# Antibody substitutions against an SHSP domain-containing protein from Cytophagales

The target is an SHSP domain-containing protein from Cytophagales.

Target sequence, whose residues carry no prefix: MPLIRQLQWDELDLLQGLEVIPTEYDDGAGVQYRVEKQGLVLLISLWPATGVVDVTLTHPAADAILLDLRVAVRGTVRYNNDKRGEYLEFPDCVLVSRLGLGEEEAAFSPNLAGRSMLVAVRPHVSIFFE

Starting antibody Fv, numbered sequentially along its heavy (H:) and light (L:) chains: VH: QVQLQESGPGLVKPSETLSLTCTVSGFSVKFFDFHWVRQAPGKGLEWLGVIVPLGGTSYNTPFTSRLTISVDTSKNQFSLKLSSVTAADTAVYYCARSENNSLAHWGQGTLVTVSS VL: EIVLTQSPDFQSVTPKEKVTITCRASQSVYKFLHWYQQKPDQSPKLLIKHASTLESGIPSRFSGSGSGTDFTLTINSLEAEDAATYYCQQSYKSPWTFGQGTKLEIK

Co-folded model of the target and the binder:
Amino acid sequence: MPLIRQLQWDELDLLQGLEVIPTEYDDGAGVQYRVEKQGLVLLISLWPATGVVDVTLTHPAADAILLDLRVAVRGTVRYNNDKRGEYLEFPDCVLVSRLGLGEEEAAFSPNLAGRSMLVAVRPHVSIFFE
Amino acid sequence: QVQLQESGPGLVKPSETLSLTCTVSGFSVKFFDFHWVRQAPGKGLEWLGVIVPLGGTSYNTPFTSRLTISVDTSKNQFSLKLSSVTAADTAVYYCARSENNSLAHWGQGTLVTVSS
Amino acid sequence: EIVLTQSPDFQSVTPKEKVTITCRASQSVYKFLHWYQQKPDQSPKLLIKHASTLESGIPSRFSGSGSGTDFTLTINSLEAEDAATYYCQQSYKSPWTFGQGTKLEIK
Repeated sequence: MPLIRQLQWDELDLLQGLEVIPTEYDDGAGVQYRVEKQGLVLLISLWPATGVVDVTLTHPAADAILLDLRVAVRGTVRYNNDKRGEYLEFPDCVLVSRLGLGEEEAAFSPNLAGRSMLVAVRPHVSIFFE
Repeated sequence: QVQLQESGPGLVKPSETLSLTCTVSGFSVKFFDFHWVRQAPGKGLEWLGVIVPLGGTSYNTPFTSRLTISVDTSKNQFSLKLSSVTAADTAVYYCARSENNSLAHWGQGTLVTVSS
Repeated sequence: EIVLTQSPDFQSVTPKEKVTITCRASQSVYKFLHWYQQKPDQSPKLLIKHASTLESGIPSRFSGSGSGTDFTLTINSLEAEDAATYYCQQSYKSPWTFGQGTKLEIK
């Protein structure tokens, strides 16, 4: 039985939240936002057909990956500006394996509770799950 | 501290494939967007395309059928192949790295002449 | 594709004077408009990023302004070393495009 909610976003919300324009590749199958801030590189790749978002945080001068995860996003990404500052909210996220441990279909099961992933780039790059 | 250096043959015959390599030092190529830009003698700058981490590419419209940009992370290099060249492809070719959608770092450029 | 049109194509200028170069985009590029300086036989060098942000190491006599479709590069007291060709470039939409260039010469 297919899940009801799908990954969606508005390009202007992401522009407000990340302050960069993405690279569109694979004939629009995916887009990648790349933010350089304070010596770190944040990559956010969105794949609308599968409903997954890849998040990679790197320290290039140290040749290091600090964070590398994939989430199934079950709803619409929103820009917020509230008491916590400006951030993007990726709703109802379920962590999935980037190495093929599980199917994306399992991550969209209605029995799995998700958490919001919050991504900010001001004043610095930060990522929270709530 | 970031350095980019283009290398490849300076002369290519018409109808053949132009092949260039950009060697990157100071950072790993796997973490950044890398671009090729060219400039015909006495002319302006022309963006050719970009390769992003994970290997995605985007090419300028006239080049979509002839251009391939690729990366070799083991050599810390990225490359350009442009097939079926003509005299109109004679230019100085630059490799560059972008930061937040601006071209902040450039190689020194290498002249490629297409001639019989 | 987004066409960038610079004005003027060429300008001969006396040192210490103020120079203004304009760039007009065929559609809005928001703030994703950048300025480069290129001296003969050299690579382009980023001067101004995101319409108005001065790149580190660039002299403060350079400034940029504008948003949307109309942008300006200003050199406030031209120096002899500023003789070069200047390009605007947009990164809002692929393909990225450059203006045709503005050549400045010093009298």

All structures and binding outcomes here are computed predictions, not measurements.

## 1. H:F31S

Is it true that the H:F31S variant is predicted to bind more poorly than the starting design?

Yes, predicted binding is weaker. In CDR-H1, H:F31 rests against target T58, P60, D63 and I65, and makes a backbone hydrogen bond to R34. The serine variant cannot be placed reliably, probably because such a small, polar side chain cannot cover that patch. Phenylalanine stays.

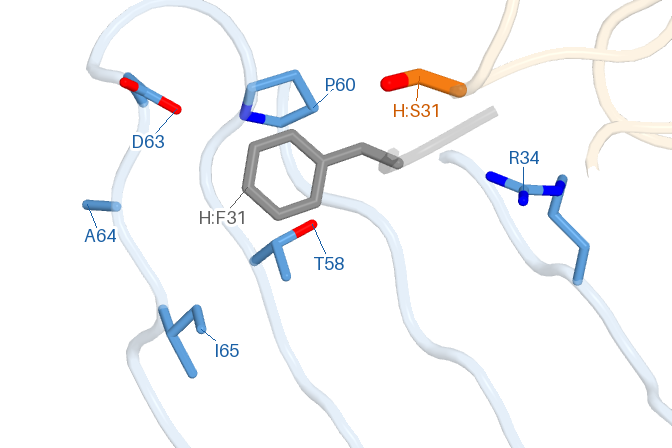
H:F31S is shown with target R34, T58, P60, D63 and I65, with the old side chain gray, the new one orange and target residues blue. Throughout, dashed lines are the polar contacts of just the one model drawn; only those that persist from model to model count as bonds in the text.

## 2. L:K31S

Is the L:K31S variant expected to bind less or more tightly than the best design so far?

Less tightly, by prediction, so lysine stays. This CDR-L1 residue only grazes target E19, yet with serine no dependable binding arrangement emerges. Lysine may offer a useful attraction to the acidic side chain, though so slight a contact is thin evidence.

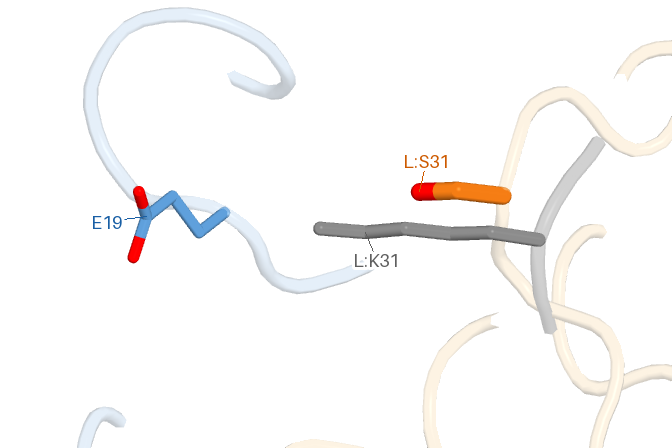
L:K31S is shown beside target E19.

## 3. H:F31M

How does predicted affinity change with H:F31M?

Predicted affinity falls, and the starting design stands. Methionine is hydrophobic and much larger than serine, but it too leaves the complex uncertain. Together, the two variants suggest that the target surface around P60 and I65 prefers a broad, rigid ring to either a small group or a flexible chain.

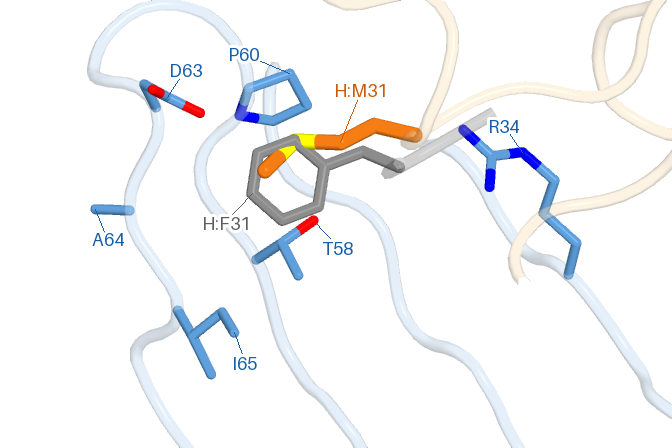
H:F31M is shown among target R34, T58, P60, D63 and I65.

## 4. H:N100F

Is H:N100F predicted to be a gain-of-affinity substitution?

No, it reduces predicted affinity and is dropped. H:N100, in CDR-H3, lies against target V20 and E36 and hydrogen-bonds to the E36 backbone. The phenylalanine variant has no trustworthy placement. Its ring cannot replace the hydrogen bond of an amide and may also be too bulky here.

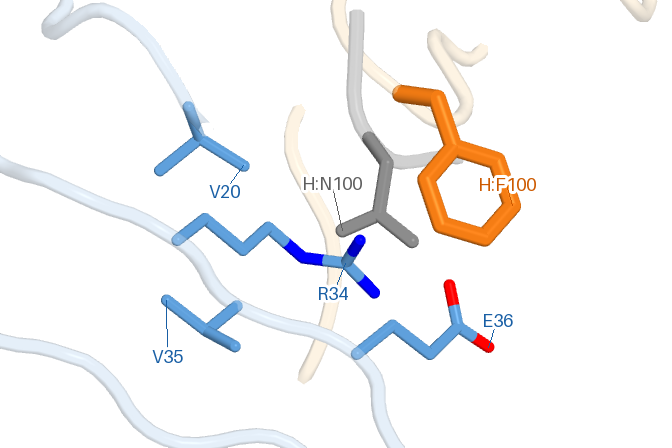
H:N100F is shown with target V20, R34, V35 and E36.

## 5. H:L54F

Would a colleague be right to expect poorer binding from H:L54F than from the best design so far?

No, predicted binding is far stronger. In CDR-H2, leucine only brushes target Q32 and R98, whereas phenylalanine settles against L43 and T56 on the target's strands. The larger, flat side chain seems to reach nonpolar surface that leucine misses. This variant becomes the best design so far.

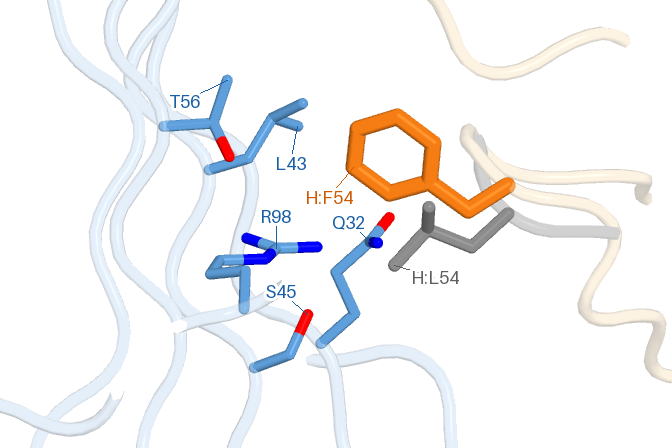
H:L54F is shown with target Q32, L43, S45, T56 and R98.

## 6. H:V52Q

Does adding H:V52Q make modelled binding less or more tight?

Much less tight in the model, so valine stays. H:V52 in CDR-H2 nestles against target T23, Y25 and Q32, and with glutamine the prediction settles on no clear arrangement. A compact hydrophobic group probably fits this space better than a longer side chain whose amide needs hydrogen-bond partners.

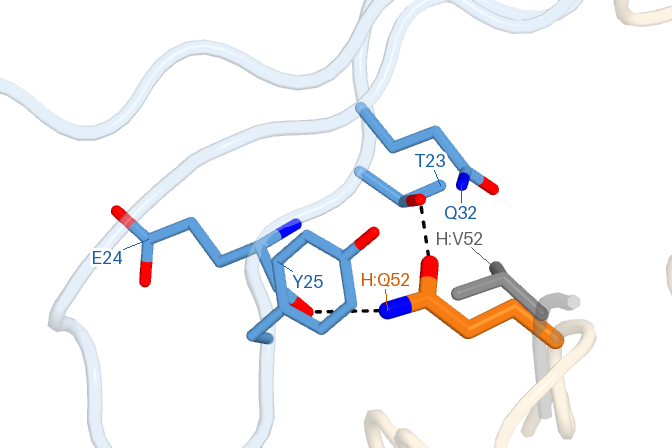
H:V52Q is shown with target T23, E24, Y25 and Q32.

## 7. H:D33N

What happens to predicted affinity with H:D33N?

Predicted affinity rises, and the substitution is carried forward. In CDR-H1, H:D33 presses against target R34 and forms a salt bridge with it, while asparagine only skims T23, Q32 and R34. These contacts do not explain the gain. One possibility is that stripping water from the charged aspartate costs more than its salt bridge repays.

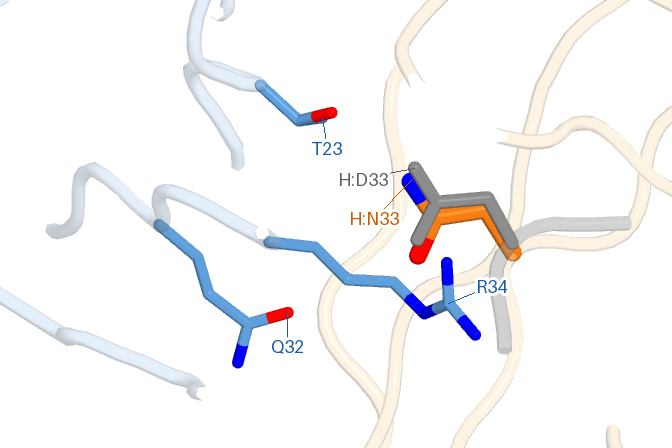
H:D33N is shown with target T23, Q32 and R34.

## 8. L:Y92D

Does L:Y92D bring a gain in computed affinity?

No, computed affinity drops sharply, and tyrosine is kept. L:Y92, in CDR-L3, leans on target I21, while the aspartate variant cannot be positioned with confidence. A short, charged side chain is likely a poor replacement for an aromatic ring against isoleucine.

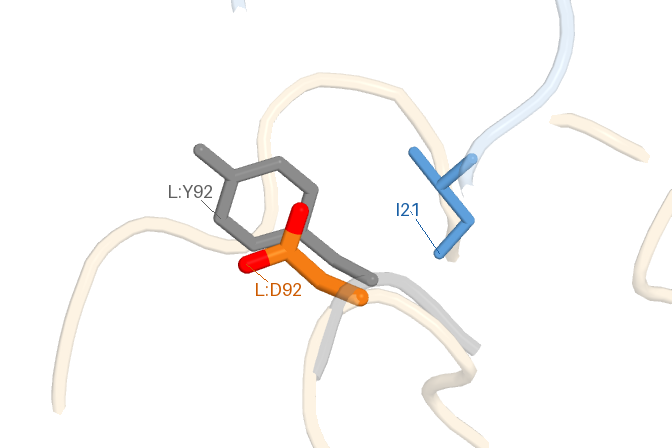
L:Y92D is shown beside target I21.

## 9. L:Y92H

Is it true that L:Y92H is predicted to bind more poorly than the best design so far?

Yes, predicted binding is far weaker, so tyrosine again stays. Histidine retains an aromatic ring, but gives no reliable model of the complex. Since it is smaller and more polar, the contact with target I21 appears to need the broader hydrophobic face of tyrosine.

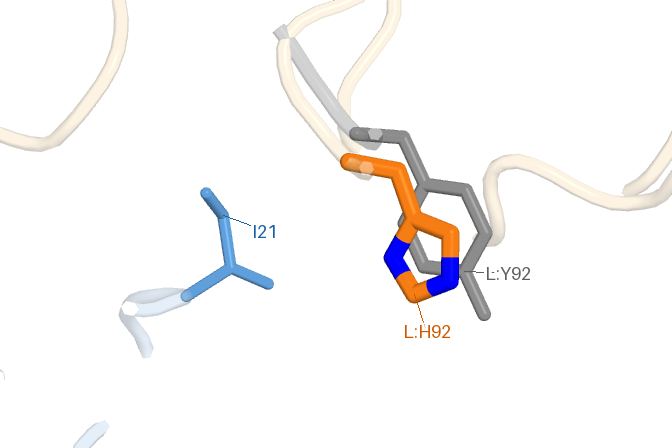
L:Y92H is shown beside target I21.

## 10. H:S98E

Is the H:S98E variant expected to bind less or more tightly than the best design so far?

More tightly, by prediction, and the substitution is kept. Serine and glutamate at this CDR-H3 position both make only glancing contact with target R34. Elsewhere, H:Y59 gains a backbone hydrogen bond to target D26, and H:V52 loses its packing against Y25. Attraction between glutamate and R34 may help, as may a shift in CDR-H2, but the local contacts do not establish a cause.

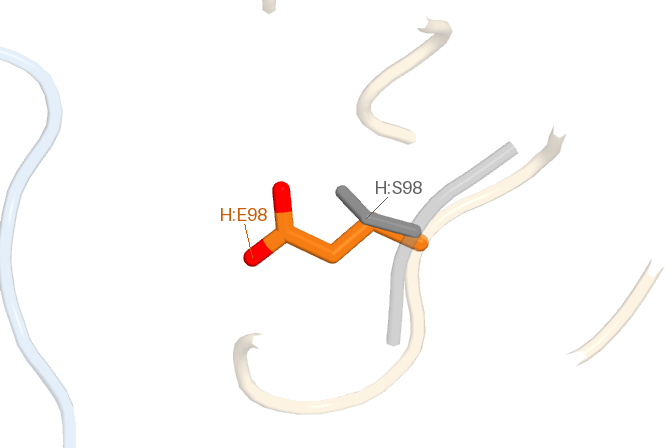
H:S98E is shown with no target residue near enough to be drawn.

## 11. H:F54L

How does predicted affinity respond to H:F54L?

Predicted affinity falls steeply, so phenylalanine stays. Restoring leucine removes the packing against target L43 and T56 and leaves this position without a consistent contact. H:V52 regains its contact with target Y25, evidently too little to compensate. The ring is thus favored both with and without H:D33N and H:S98E.

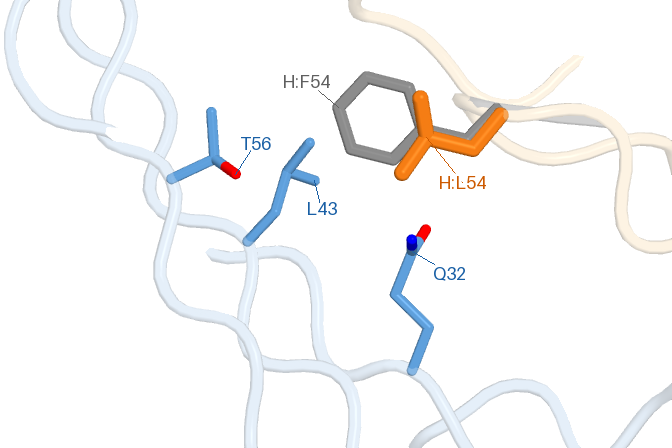
H:F54L is shown with target Q32, L43 and T56.

## 12. H:E99Y

Is H:E99Y a gain-of-affinity substitution in the model?

No, it reduces modelled affinity and is set aside. In CDR-H3, H:E99 sits near the like charge of target E36, and tyrosine replaces that pairing with packing. H:R97 also gains a salt bridge to E36, though it approaches the positive target R34, and H:V52 regains contact with Y25.

Meanwhile, H:F54 loses its packing against target T56, and H:T57 and H:Y59 lose their backbone hydrogen bonds to D26. These losses in CDR-H2 plausibly outweigh the local relief.

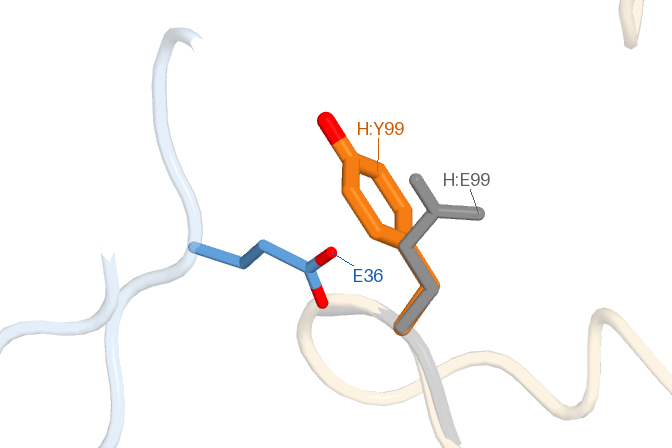
H:E99Y is shown beside target E36.

## 13. H:G56D

Would a colleague be right to expect H:G56D to bind more poorly than the best design so far?

Yes, predicted binding weakens, and glycine stays. H:G56 in CDR-H2 scarcely meets target Y25. Aspartate rests against that ring, and H:T57 gains a hydrogen bond to target D26, but the new carboxylate lies close to target D27. Repulsion probably outweighs the added contacts, and the loop may also miss the flexibility of glycine.

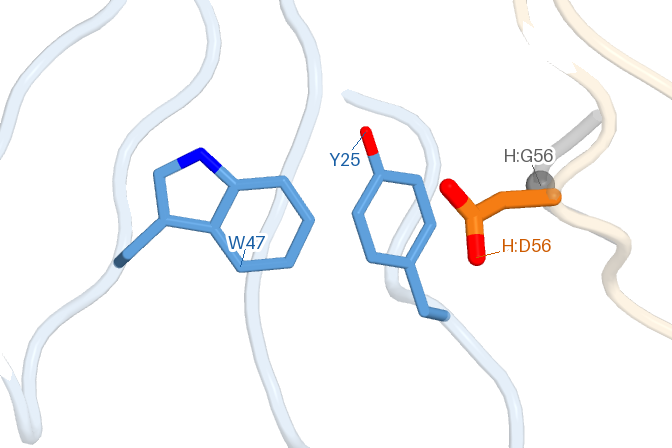
H:G56D is shown with target Y25 and W47.

## 14. H:P53V

Is the H:P53V variant predicted to bind less or more tightly than the best design so far?

Less tightly, according to the prediction, so proline is retained. Both residues make a backbone hydrogen bond to target Q32 and sit against L43. Nearby, H:V52 regains target Y25 while H:Y59 loses its bond to D26. With the direct contacts unchanged, proline may matter by holding CDR-H2 in shape.

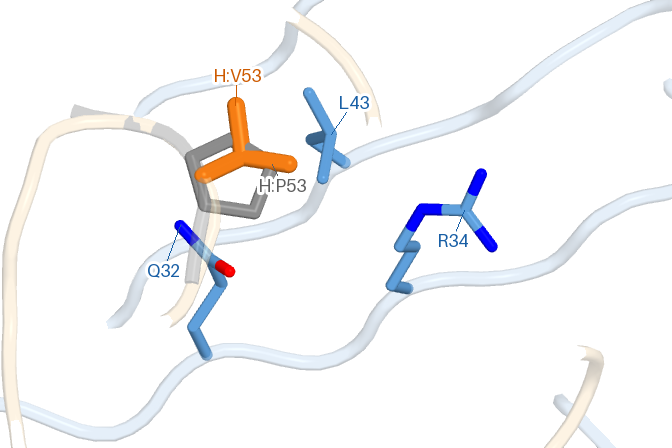
H:P53V is shown with target Q32, R34 and L43.

## Which design comes out best?

The best design overall carries H:D33N, H:L54F and H:S98E. It is predicted to bind far better than the start, and its interface is modelled with confidence.

Its sequence: VH: QVQLQESGPGLVKPSETLSLTCTVSGFSVKFFNFHWVRQAPGKGLEWLGVIVPFGGTSYNTPFTSRLTISVDTSKNQFSLKLSSVTAADTAVYYCAREENNSLAHWGQGTLVTVSS VL: EIVLTQSPDFQSVTPKEKVTITCRASQSVYKFLHWYQQKPDQSPKLLIKHASTLESGIPSRFSGSGSGTDFTLTINSLEAEDAATYYCQQSYKSPWTFGQGTKLEIK

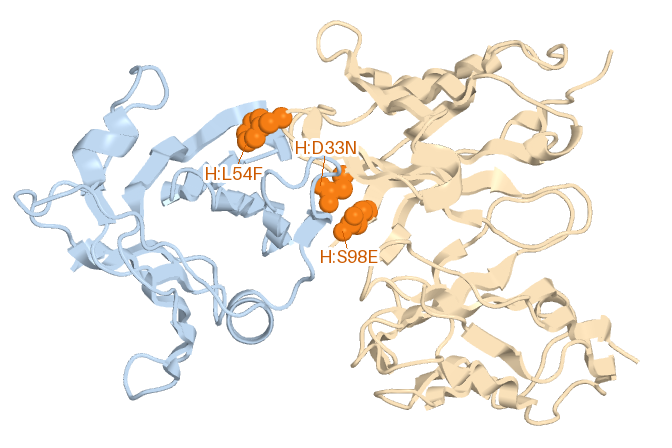
The whole complex is shown with the target pale blue, the binder pale orange and the side chains that differ from the start as orange spheres.

## What does this target want from a binder?

The predictions favor large aromatic side chains at three tested sites: H:F31 against target T58, P60 and I65, H:F54 against L43 and T56, and L:Y92 against I21. L:F32, which is not varied, adds a ring against target L15, V20 and I21. In CDR-H2, they favor compact H:V52, rigid H:P53 and glycine at H:G56.

Polar contacts surround this packing. H:N100 and H:N101 hydrogen-bond to the target backbone at E36 and I21, H:T57 and H:Y59 bond to D26, and H:S28 and H:K30 engage D63, though of these only H:N100 is tested. Near target R34, the predictions prefer neutral H:N33 and acidic H:E98, and near E19 they prefer basic L:K31.

They disfavor shrinking or removing the tested aromatic rings, putting a long polar side chain at H:V52 or a bulky ring at H:N100, and placing an acid beside target D27. They also caution against judging a charge pair alone: giving up the H:D33 salt bridge improves predicted binding, while relieving the like-charge pairing at H:E99 with tyrosine weakens it.